# Side-chain replacements in a minibinder against a bacterial VOC domain-containing protein

Target sequence: MASQTHHALDYVEIPVTDFAAAKAFYGNAFGWTFNDYGPGPSYVGIQGDGGEVGGFRLTDEVTAGGPLVLLYSADLDASAQAVRDAGGTVTQGPYEFPGGRRFHFHDPAGNELGVWSAR

Starting binder sequence: MKLLRVVVRPDPEDPTRWDAVFVWRDEEGNEIEGVPKGFKSSEDAVRRSEFFLEFIGEAGNVPIEVLN

Predicted complex (target, then binder):
């Protein structure tokens, strides 16, 4: 949720190589919706509760090794299938950890993210 | 392409939410809009608009109007 709390995690930028492909993947896999600011600059906003929670930044290539963003899911197996159906690649799991289960995936640009569920 | 102004106003389809309307002009003189949506307050919409203006190097150069 986008809030103005001092030093809270506020906004995540995801490097992508193709805005249309990124919007299609995250929209189809997880139901994300987006803001386009018009023609010109290479930026797309990610809508969340109460405003933008992140954005896509266009780049020529994605470098591995950044922070891992974990999404929450109420139904992890369905989420893994939705990722595959949208054109992503499940790279690890689903596997168990002390808080529940999780899997990792690559989006079309090559970013690694994860999804977790209490169950 | 040139950004002329930003208009922050209530979403006509959901008055609890706000739009930021970015009005651009193309080389033929036509106006084109980009409309970020879903802000819970006019203040949030203005702040995100100011962020975008700084991102594209136009901070202070493009007026932001707030309508009710």
């Amino acid at each position: 949720m986008a809030s103005q709390t001092h030093h809270a995690l506020d906004y995540v930028e995801i490097p992508v190589t193709d805005f249309a492909a990124a919007k299609a993947f995250y929209g189809n896999a997880f139901g994300w919706t987006f803001n386009d600011y018009g023609p010109g600059p290479s930026y797309v906003g990610i809508q969340g509760d109460g405003g933008e929670v992140g954005g896509f930044r266009l780049t020529d290539e994605v470098t591995a090794g950044g922070p891992l963003v974990l999404l929450y899911s109420a139904d992890l197996d369905a989420s893994a299938q939705a990722v595959r159906d949208a054109g992503g690649t499940v790279t690890q799991g689903p596997y168990e950890f002390p808080g529940g289960r999780r899997f990792h995936f690559h989006d079309p640009a090559g970013n690694e993210l994860g999804v977790w569920s209490a169950r | 392409m040139k950004l002329l102004r930003v208009v922050v106003r209530p979403d006509p389809e959901d008055p609890t939410r706000w739009d930021a309307v970015f009005v651009w002009r193309d080389e033929e003189g036509n106006e084109i809009e980009g409309v970020p949506k879903g802000f819970k307050s006019s203040e949030d919409a203005v702040r995100r608009s100011e962020f975008f203006l700084e991102f594209i190097g136009e901070a202070g150069n493009v007026p932001i109007e707030v309508l009710n």

All structures and binding outcomes here are computed predictions, not measurements.

## Round 1: glutamine in place of Pro36

Binder Pro36, in a loop, rests against target Asn35 and Tyr37. How would affinity with glutamine here compare with that of the working design, for now the starting binder?

Result: Predicted affinity is far lower, and no reliable pose emerges. Proline's rigid ring may shape this loop for contact.

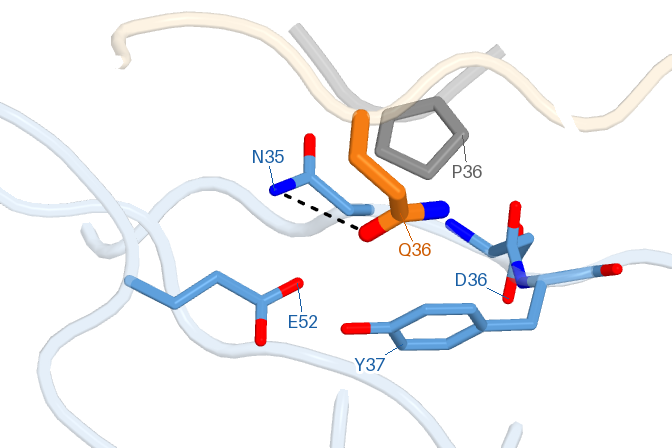
Glutamine in place of binder Pro36 near target Asn35 and Tyr37, with the old side chain gray, the new one orange and target residues blue. Throughout, dashed lines are the polar contacts of just the one model drawn; some don't hold up in repeat predictions, and the text doesn't count them.

## Round 2: leucine in place of Phe55

Phe55, on the binder's helix, lies against target Tyr43. Is leucine a gain, a loss or a wash?

Result: A predicted wash, so Phe55 stays. Leucine still reaches Tyr43, suggesting that this contact needs no aromatic ring.

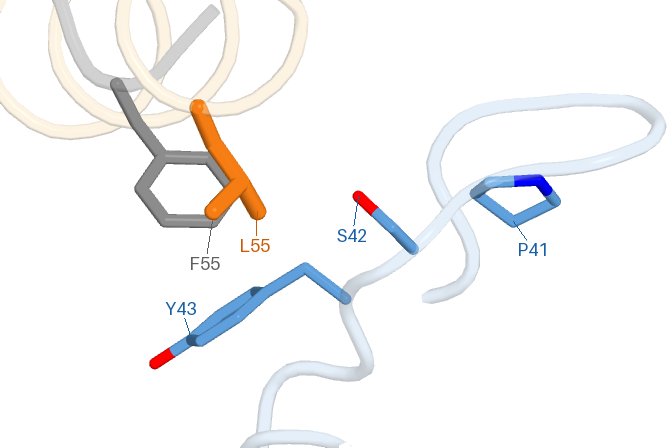
Leucine in place of binder Phe55, beside target Pro41, Ser42 and Tyr43.

## Round 3: phenylalanine in place of Met1, lysine in place of Phe39

Binder loop residues Met1 and Phe39 touch target Pro39 and Glu52, respectively. Is this pair of replacements an improvement or a regression?

Result: A predicted regression, and both are dropped. The pose is too uncertain to show contacts, and neither replacement can be blamed individually.

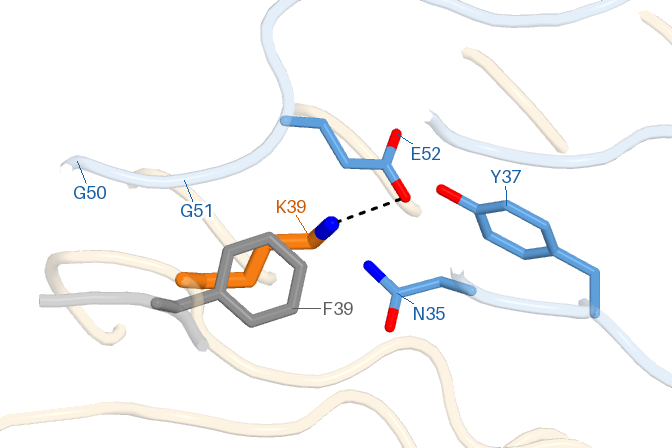
Lysine in place of binder Phe39, near target Tyr37 and Glu52.

## Round 4: leucine in place of Arg47

Arg47, on the binder's helix, touches and hydrogen-bonds to target Gln4. Which way does affinity move with leucine?

Result: Predicted affinity stays about level, and Arg47 remains. Leucine still touches Gln4, while binder Lys40 gains a backbone hydrogen bond with target Gly50. Arginine's hydrogen bond seems dispensable.

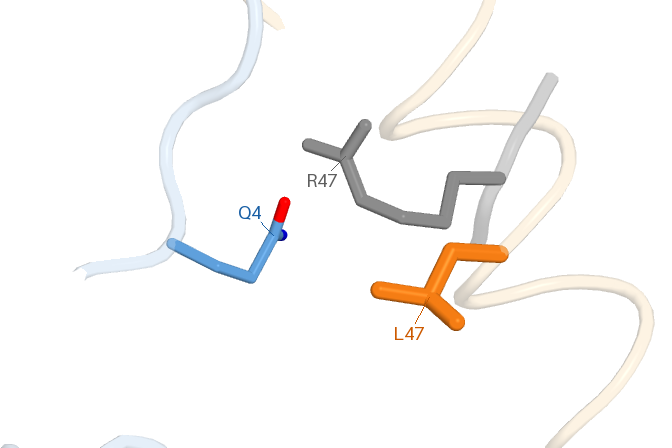
Leucine in place of binder Arg47, beside target Gln4.

## Round 5: tyrosine in place of Gly34

Gly34, in the binder's third strand, only grazes target Asp36, Tyr37 and Gly38. Does binding survive tyrosine intact?

Result: Yes, and predicted binding improves greatly, so Tyr34 joins the working design. It lies along the target loop from Asp36 to Pro39. The broad ring probably covers surface that glycine leaves bare, outweighing a few contacts lost elsewhere.

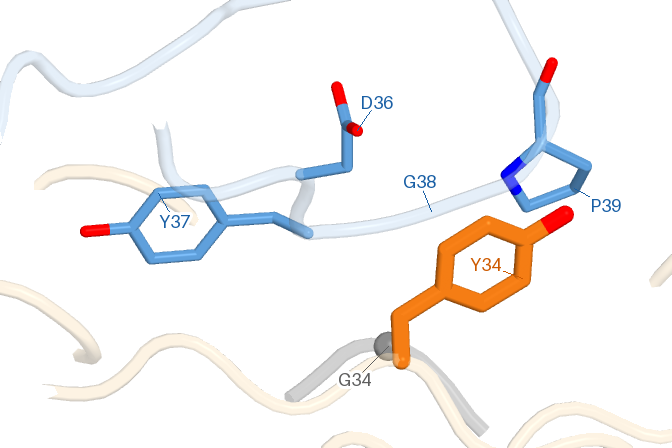
Tyrosine in place of binder Gly34, with target Asp36 through Pro39.

## Round 6: arginine in place of Lys40

Binder Lys40, in a loop, touches target Gly50. Is arginine likely to reinforce the interaction?

Result: No, predicted binding is left much as it is, and Lys40 stays. Arginine makes the same contact, so either long, positive side chain appears adequate.

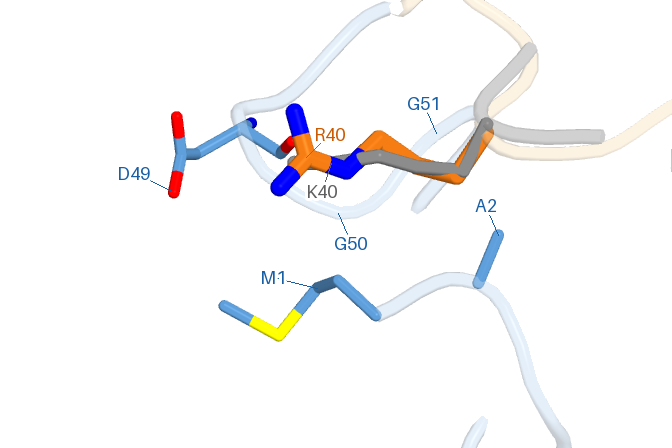
Arginine in place of binder Lys40, near target Asp49, Gly50 and Gly51.

## Round 7: glutamine in place of Tyr34

Binder Tyr34 covers target Asp36 through Pro39. Imagine glutamine there instead: how would affinity compare?

Result: Predicted affinity is far lower, so Tyr34 stays. Glutamine hydrogen-bonds to the backbone of target Asp36 but misses Pro39, and binder Arg48 loses its salt bridge to target Asp10. One hydrogen bond apparently cannot make up for the ring's coverage.

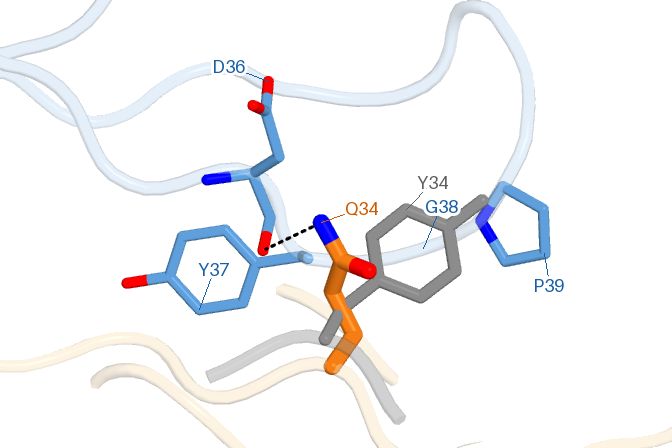
Glutamine in place of binder Tyr34, with target Asp36 through Pro39.

## Round 8: aspartate in place of Arg48

Arg48, on the binder's helix, forms a salt bridge with target Asp10 and leans on Tyr11. Is aspartate a gain, a loss or a wash?

Result: A predicted loss, so Arg48 stays. Aspartate gives up both contacts and sits near target Glu52, where like charges probably repel. Binder Phe39 and Phe51 also lose their contacts with target Glu52 and Tyr43, respectively.

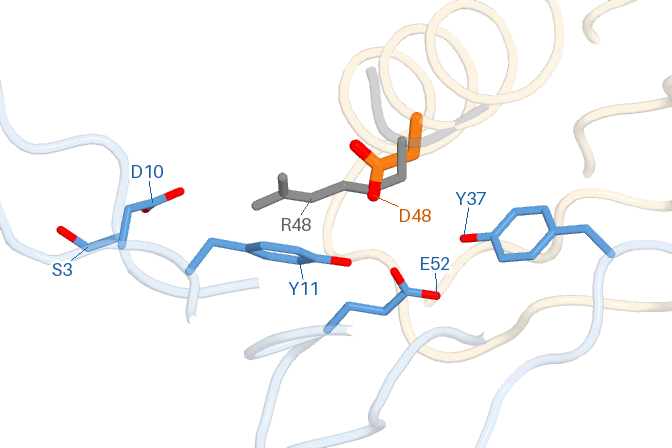
Aspartate in place of binder Arg48, near target Asp10, Tyr11 and Glu52.

## Round 9: tyrosine in place of Phe55

Binder Phe55 now meets target Ser42 and Tyr43. Is tyrosine an improvement or a regression?

Result: Neither; it is predicted to perform on par, and Phe55 remains. Tyrosine keeps both contacts and adds a hydrogen bond to the Ser42 backbone, which may merely repay the cost of taking its hydroxyl out of water.

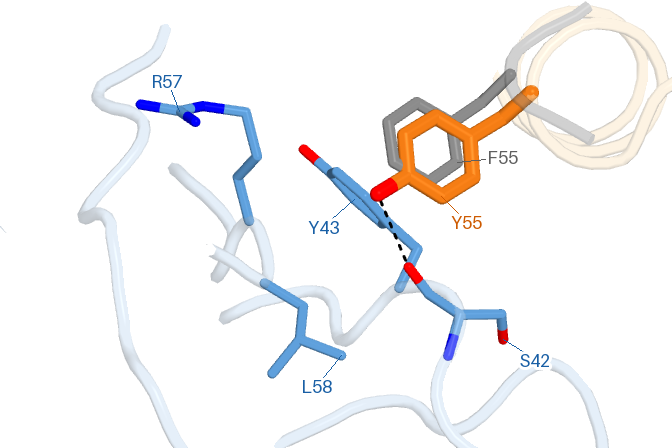
Tyrosine in place of binder Phe55, beside target Ser42 and Tyr43.

## Round 10: glycine in place of Phe39

Binder Phe39 rests on Glu52, in a target strand. Which way does affinity move with glycine?

Result: Sharply downward in the prediction, so Phe39 stays. Glycine makes no lasting contact, binder Arg48 shifts from target Asp10 and Tyr11 to Glu52, and binder Phe51 leaves target Tyr43. The ring may both supply packing and steady its neighbours.

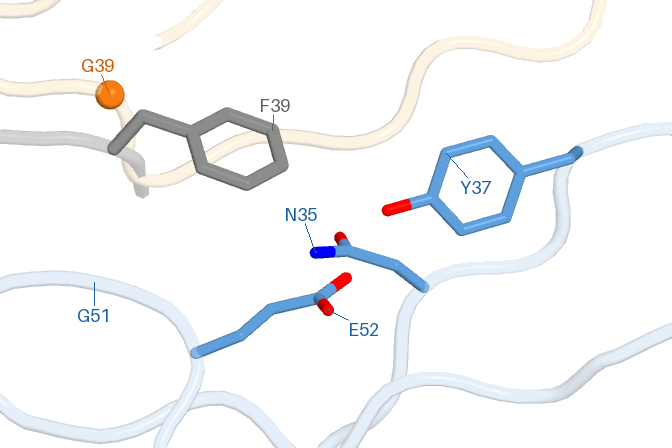
Glycine in place of binder Phe39, near target Tyr37 and Glu52.

## Round 11: arginine in place of Asn30, alanine in place of Ser49

Neither Asn30, in the binder's third strand, nor Ser49, on its helix, consistently touches the target. Does binding survive both replacements intact?

Result: Yes, predicted binding is about the same, and neither is adopted. Both new residues also stay clear of the target. Binder Arg48 trades target Asp10 for Glu52, suggesting that either acid can serve as its partner.

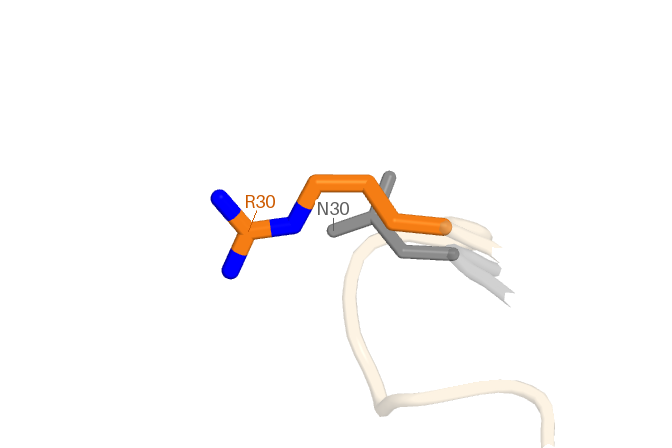
Arginine in place of binder Asn30, with no target residue close enough to draw.

## Round 12: leucine in place of Phe39, alanine in place of Phe52

Binder Phe39 touches target Glu52, while binder Phe52, on the helix, meets target Tyr37 and Tyr43. Are these replacements likely to reinforce the interaction?

Result: No, they are predicted to undermine it, and both are dropped. Leucine still touches Glu52, but alanine reaches only Tyr37. Reduced packing is a plausible cause, though either replacement could be responsible.

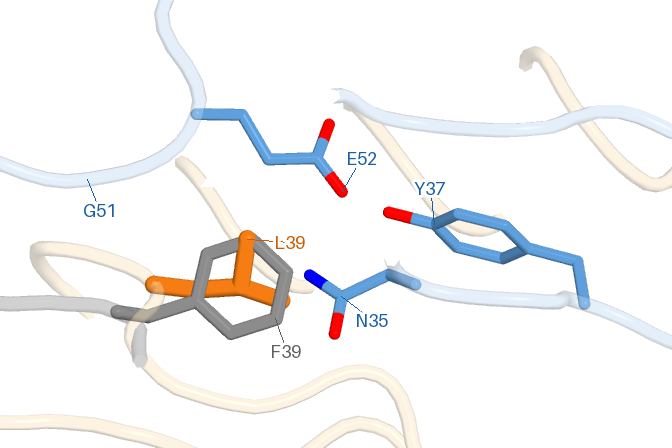
Leucine in place of binder Phe39, near target Tyr37 and Glu52.

## Round 13: glutamate in place of Asp44

Asp44, on the binder's helix, scarcely reaches target Glu52. How would a version with glutamate compare in affinity?

Result: Predicted affinity is higher, and Glu44 enters the working design. It nestles against target Gly51 and hydrogen-bonds to the Glu52 backbone, while binder Arg17 gains a hydrogen bond to the backbone of target Gly48. With charge unchanged, the extra reach probably matters.

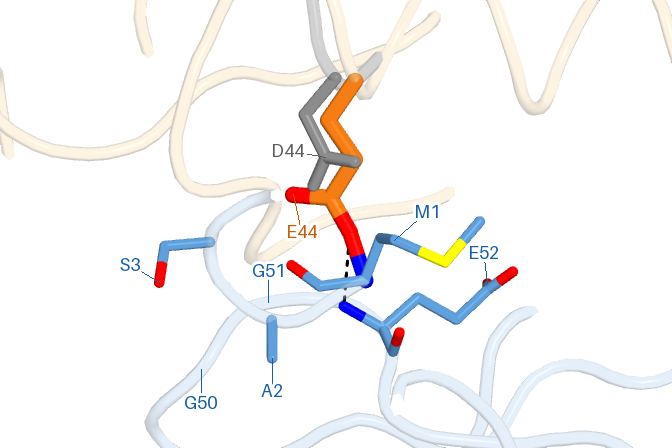
Glutamate in place of binder Asp44, near target Gly50, Gly51 and Glu52.

## Round 14: tyrosine in place of Phe52, leucine in place of Phe55

Both binder phenylalanines touch target Ser42 and Tyr43, and Phe52 also meets target Tyr37. Is this pair a gain, a loss or a wash?

Result: A predicted gain, and both are carried forward. Tyr52 keeps the Tyr37 contact, leaves Tyr43 and hydrogen-bonds to Ser42. Leu55 preserves the old contacts, and binder Arg48 now touches target Tyr37. Leucine alone was neutral earlier, which hints at the new hydroxyl, but Tyr52 is never tested separately.

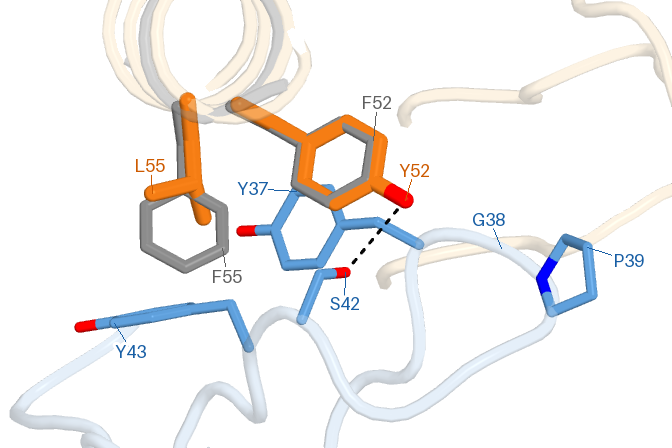
Tyrosine in place of binder Phe52 and leucine in place of Phe55, near target Tyr37, Ser42 and Tyr43.

## Round 15: threonine in place of Glu44

Binder Glu44 contacts target Gly51 and the Glu52 backbone. Is threonine an improvement or a regression?

Result: A large predicted regression, so Glu44 stays. Threonine hydrogen-bonds to target Gln4 instead, and binder Arg17 loses its bonds to the backbone of target Gly48 and Asp49. Like aspartate, threonine seems too short to reach glutamate's partners.

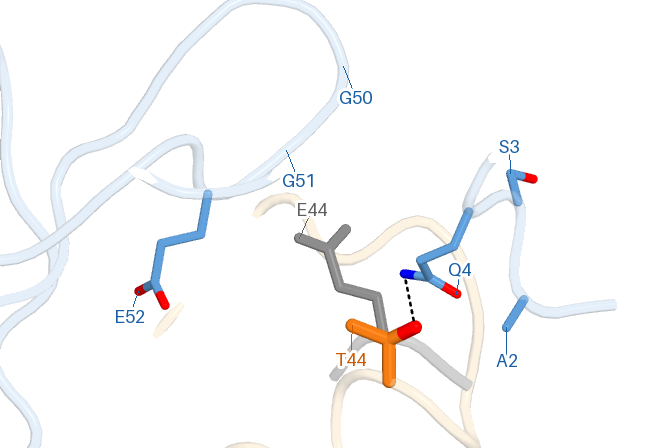
Threonine in place of binder Glu44, near target Gln4, Gly51 and Glu52.

## Round 16: lysine in place of Pro36

Binder Pro36 now sits against target Asn35, Asp36 and Tyr37. Which way does affinity move with lysine?

Result: Predicted affinity falls steeply, and Pro36 stays. As with glutamine, no dependable pose is found, again suggesting that a flexible polar residue cannot substitute for the compact ring.

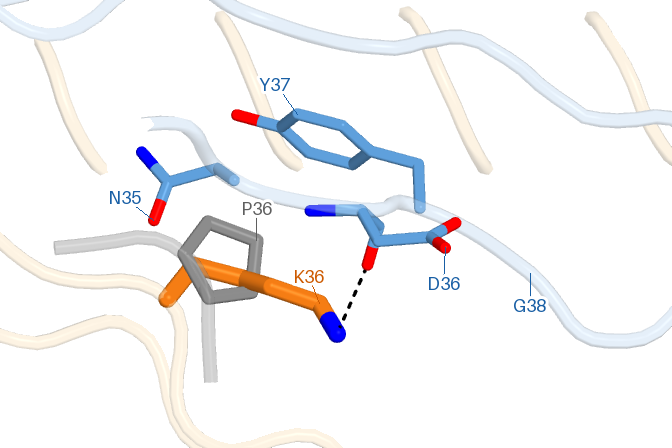
Lysine in place of binder Pro36, with target Asn35 through Gly38.

## Round 17: glutamate in place of Lys37

Binder Lys37, in a loop, hydrogen-bonds through its backbone to target Asn35. Does binding survive glutamate intact?

Result: No, predicted binding weakens, so Lys37 stays. The backbone bond persists, but binder Arg17 loses its bond to target Gly48, and binder Arg48 leaves target Tyr37. Added negative charge may suit this acidic surface poorly, though no direct repulsion is evident.

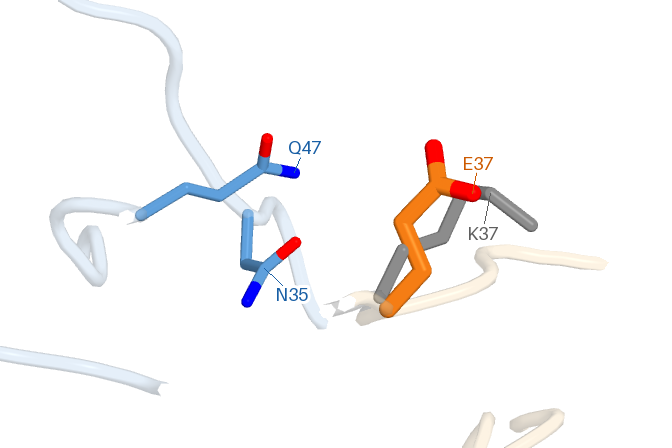
Glutamate in place of binder Lys37, near target Asn35 and Gln47.

## Round 18: glycine in place of Phe51

Phe51, on the binder's helix, rests on target Tyr43. Is glycine likely to reinforce the interaction?

Result: No, predicted binding is roughly unchanged, and Phe51 remains. The Tyr43 contact disappears, and binder Arg48 switches its salt bridge from target Glu52 to Asp10. The contacts do not explain why losing a whole ring costs so little.

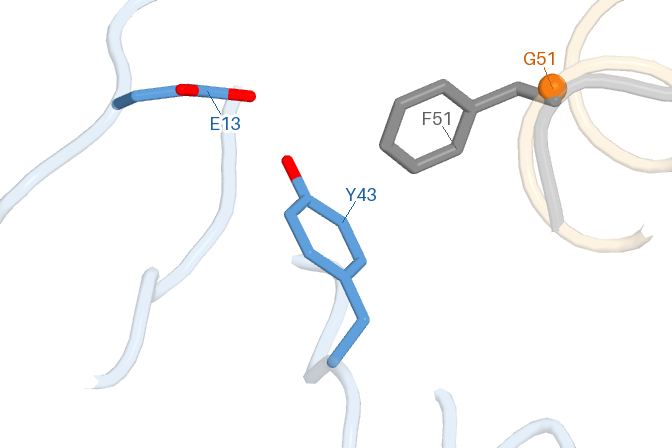
Glycine in place of binder Phe51, near target Glu13 and Tyr43.

## Round 19: leucine in place of Gly38

Binder Gly38, in a loop, brushes target Gly48, Gly51 and Glu52. How would affinity compare with leucine there?

Result: Predicted affinity is lower, so Gly38 stays. Leucine only skims target Gln47 and Gly51, and binder Arg17 loses its bond to target Gly48. The loop may need glycine's small size or backbone freedom.

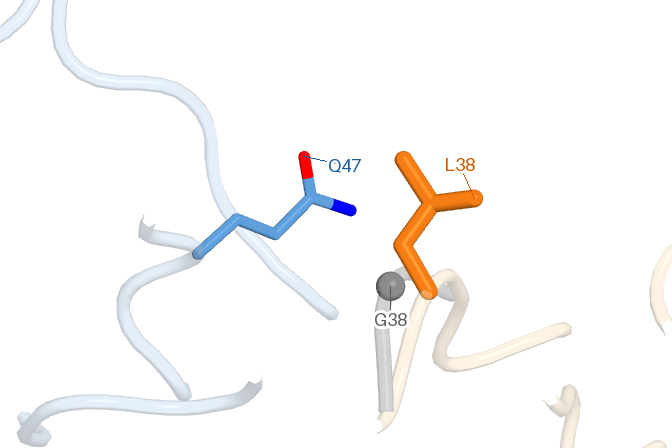
Leucine in place of binder Gly38, near target Gln47.

## What this target wants from a binder

The best design overall comes from round 14 and carries Tyr34, Glu44, Tyr52 and Leu55. It has a confidently modelled interface and is predicted to bind far better than the starting binder.

Final binder sequence: MKLLRVVVRPDPEDPTRWDAVFVWRDEEGNEIEYVPKGFKSSEEAVRRSEFYLELIGEAGNVPIEVLN

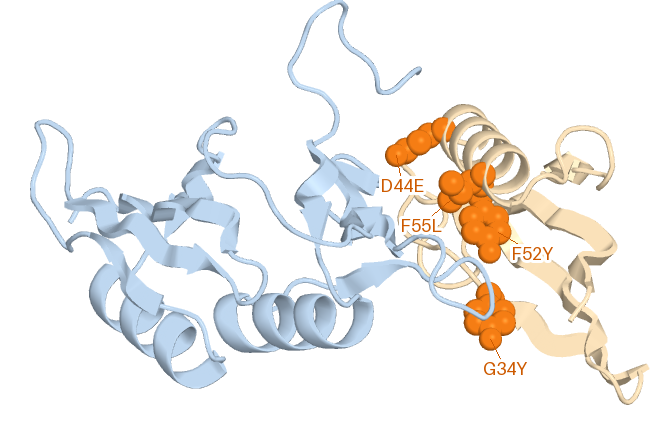
The final complex, with the target pale blue, the binder pale orange and side chains that differ from the start as orange spheres.

The predictions favor broad coverage of the target's Asn35 to Pro39 stretch, with tyrosine at binder position 34 and proline at 36, alongside the untested Phe22 and Trp24. Around target Gly51 and Glu52, they favor a bulky ring at binder position 39, glutamate's reach at 44 and a positive arginine at 48. Near target Ser42 and Tyr43, they favor binder Tyr52 paired with Leu55. Binder positions 40, 47, 51 and 55 tolerate the single replacements tried.

The predictions argue against flexible polar residues at binder positions 34 and 36, negative charge at 37 or 48, bulk at 38, glycine at 39 and short side chains at 44.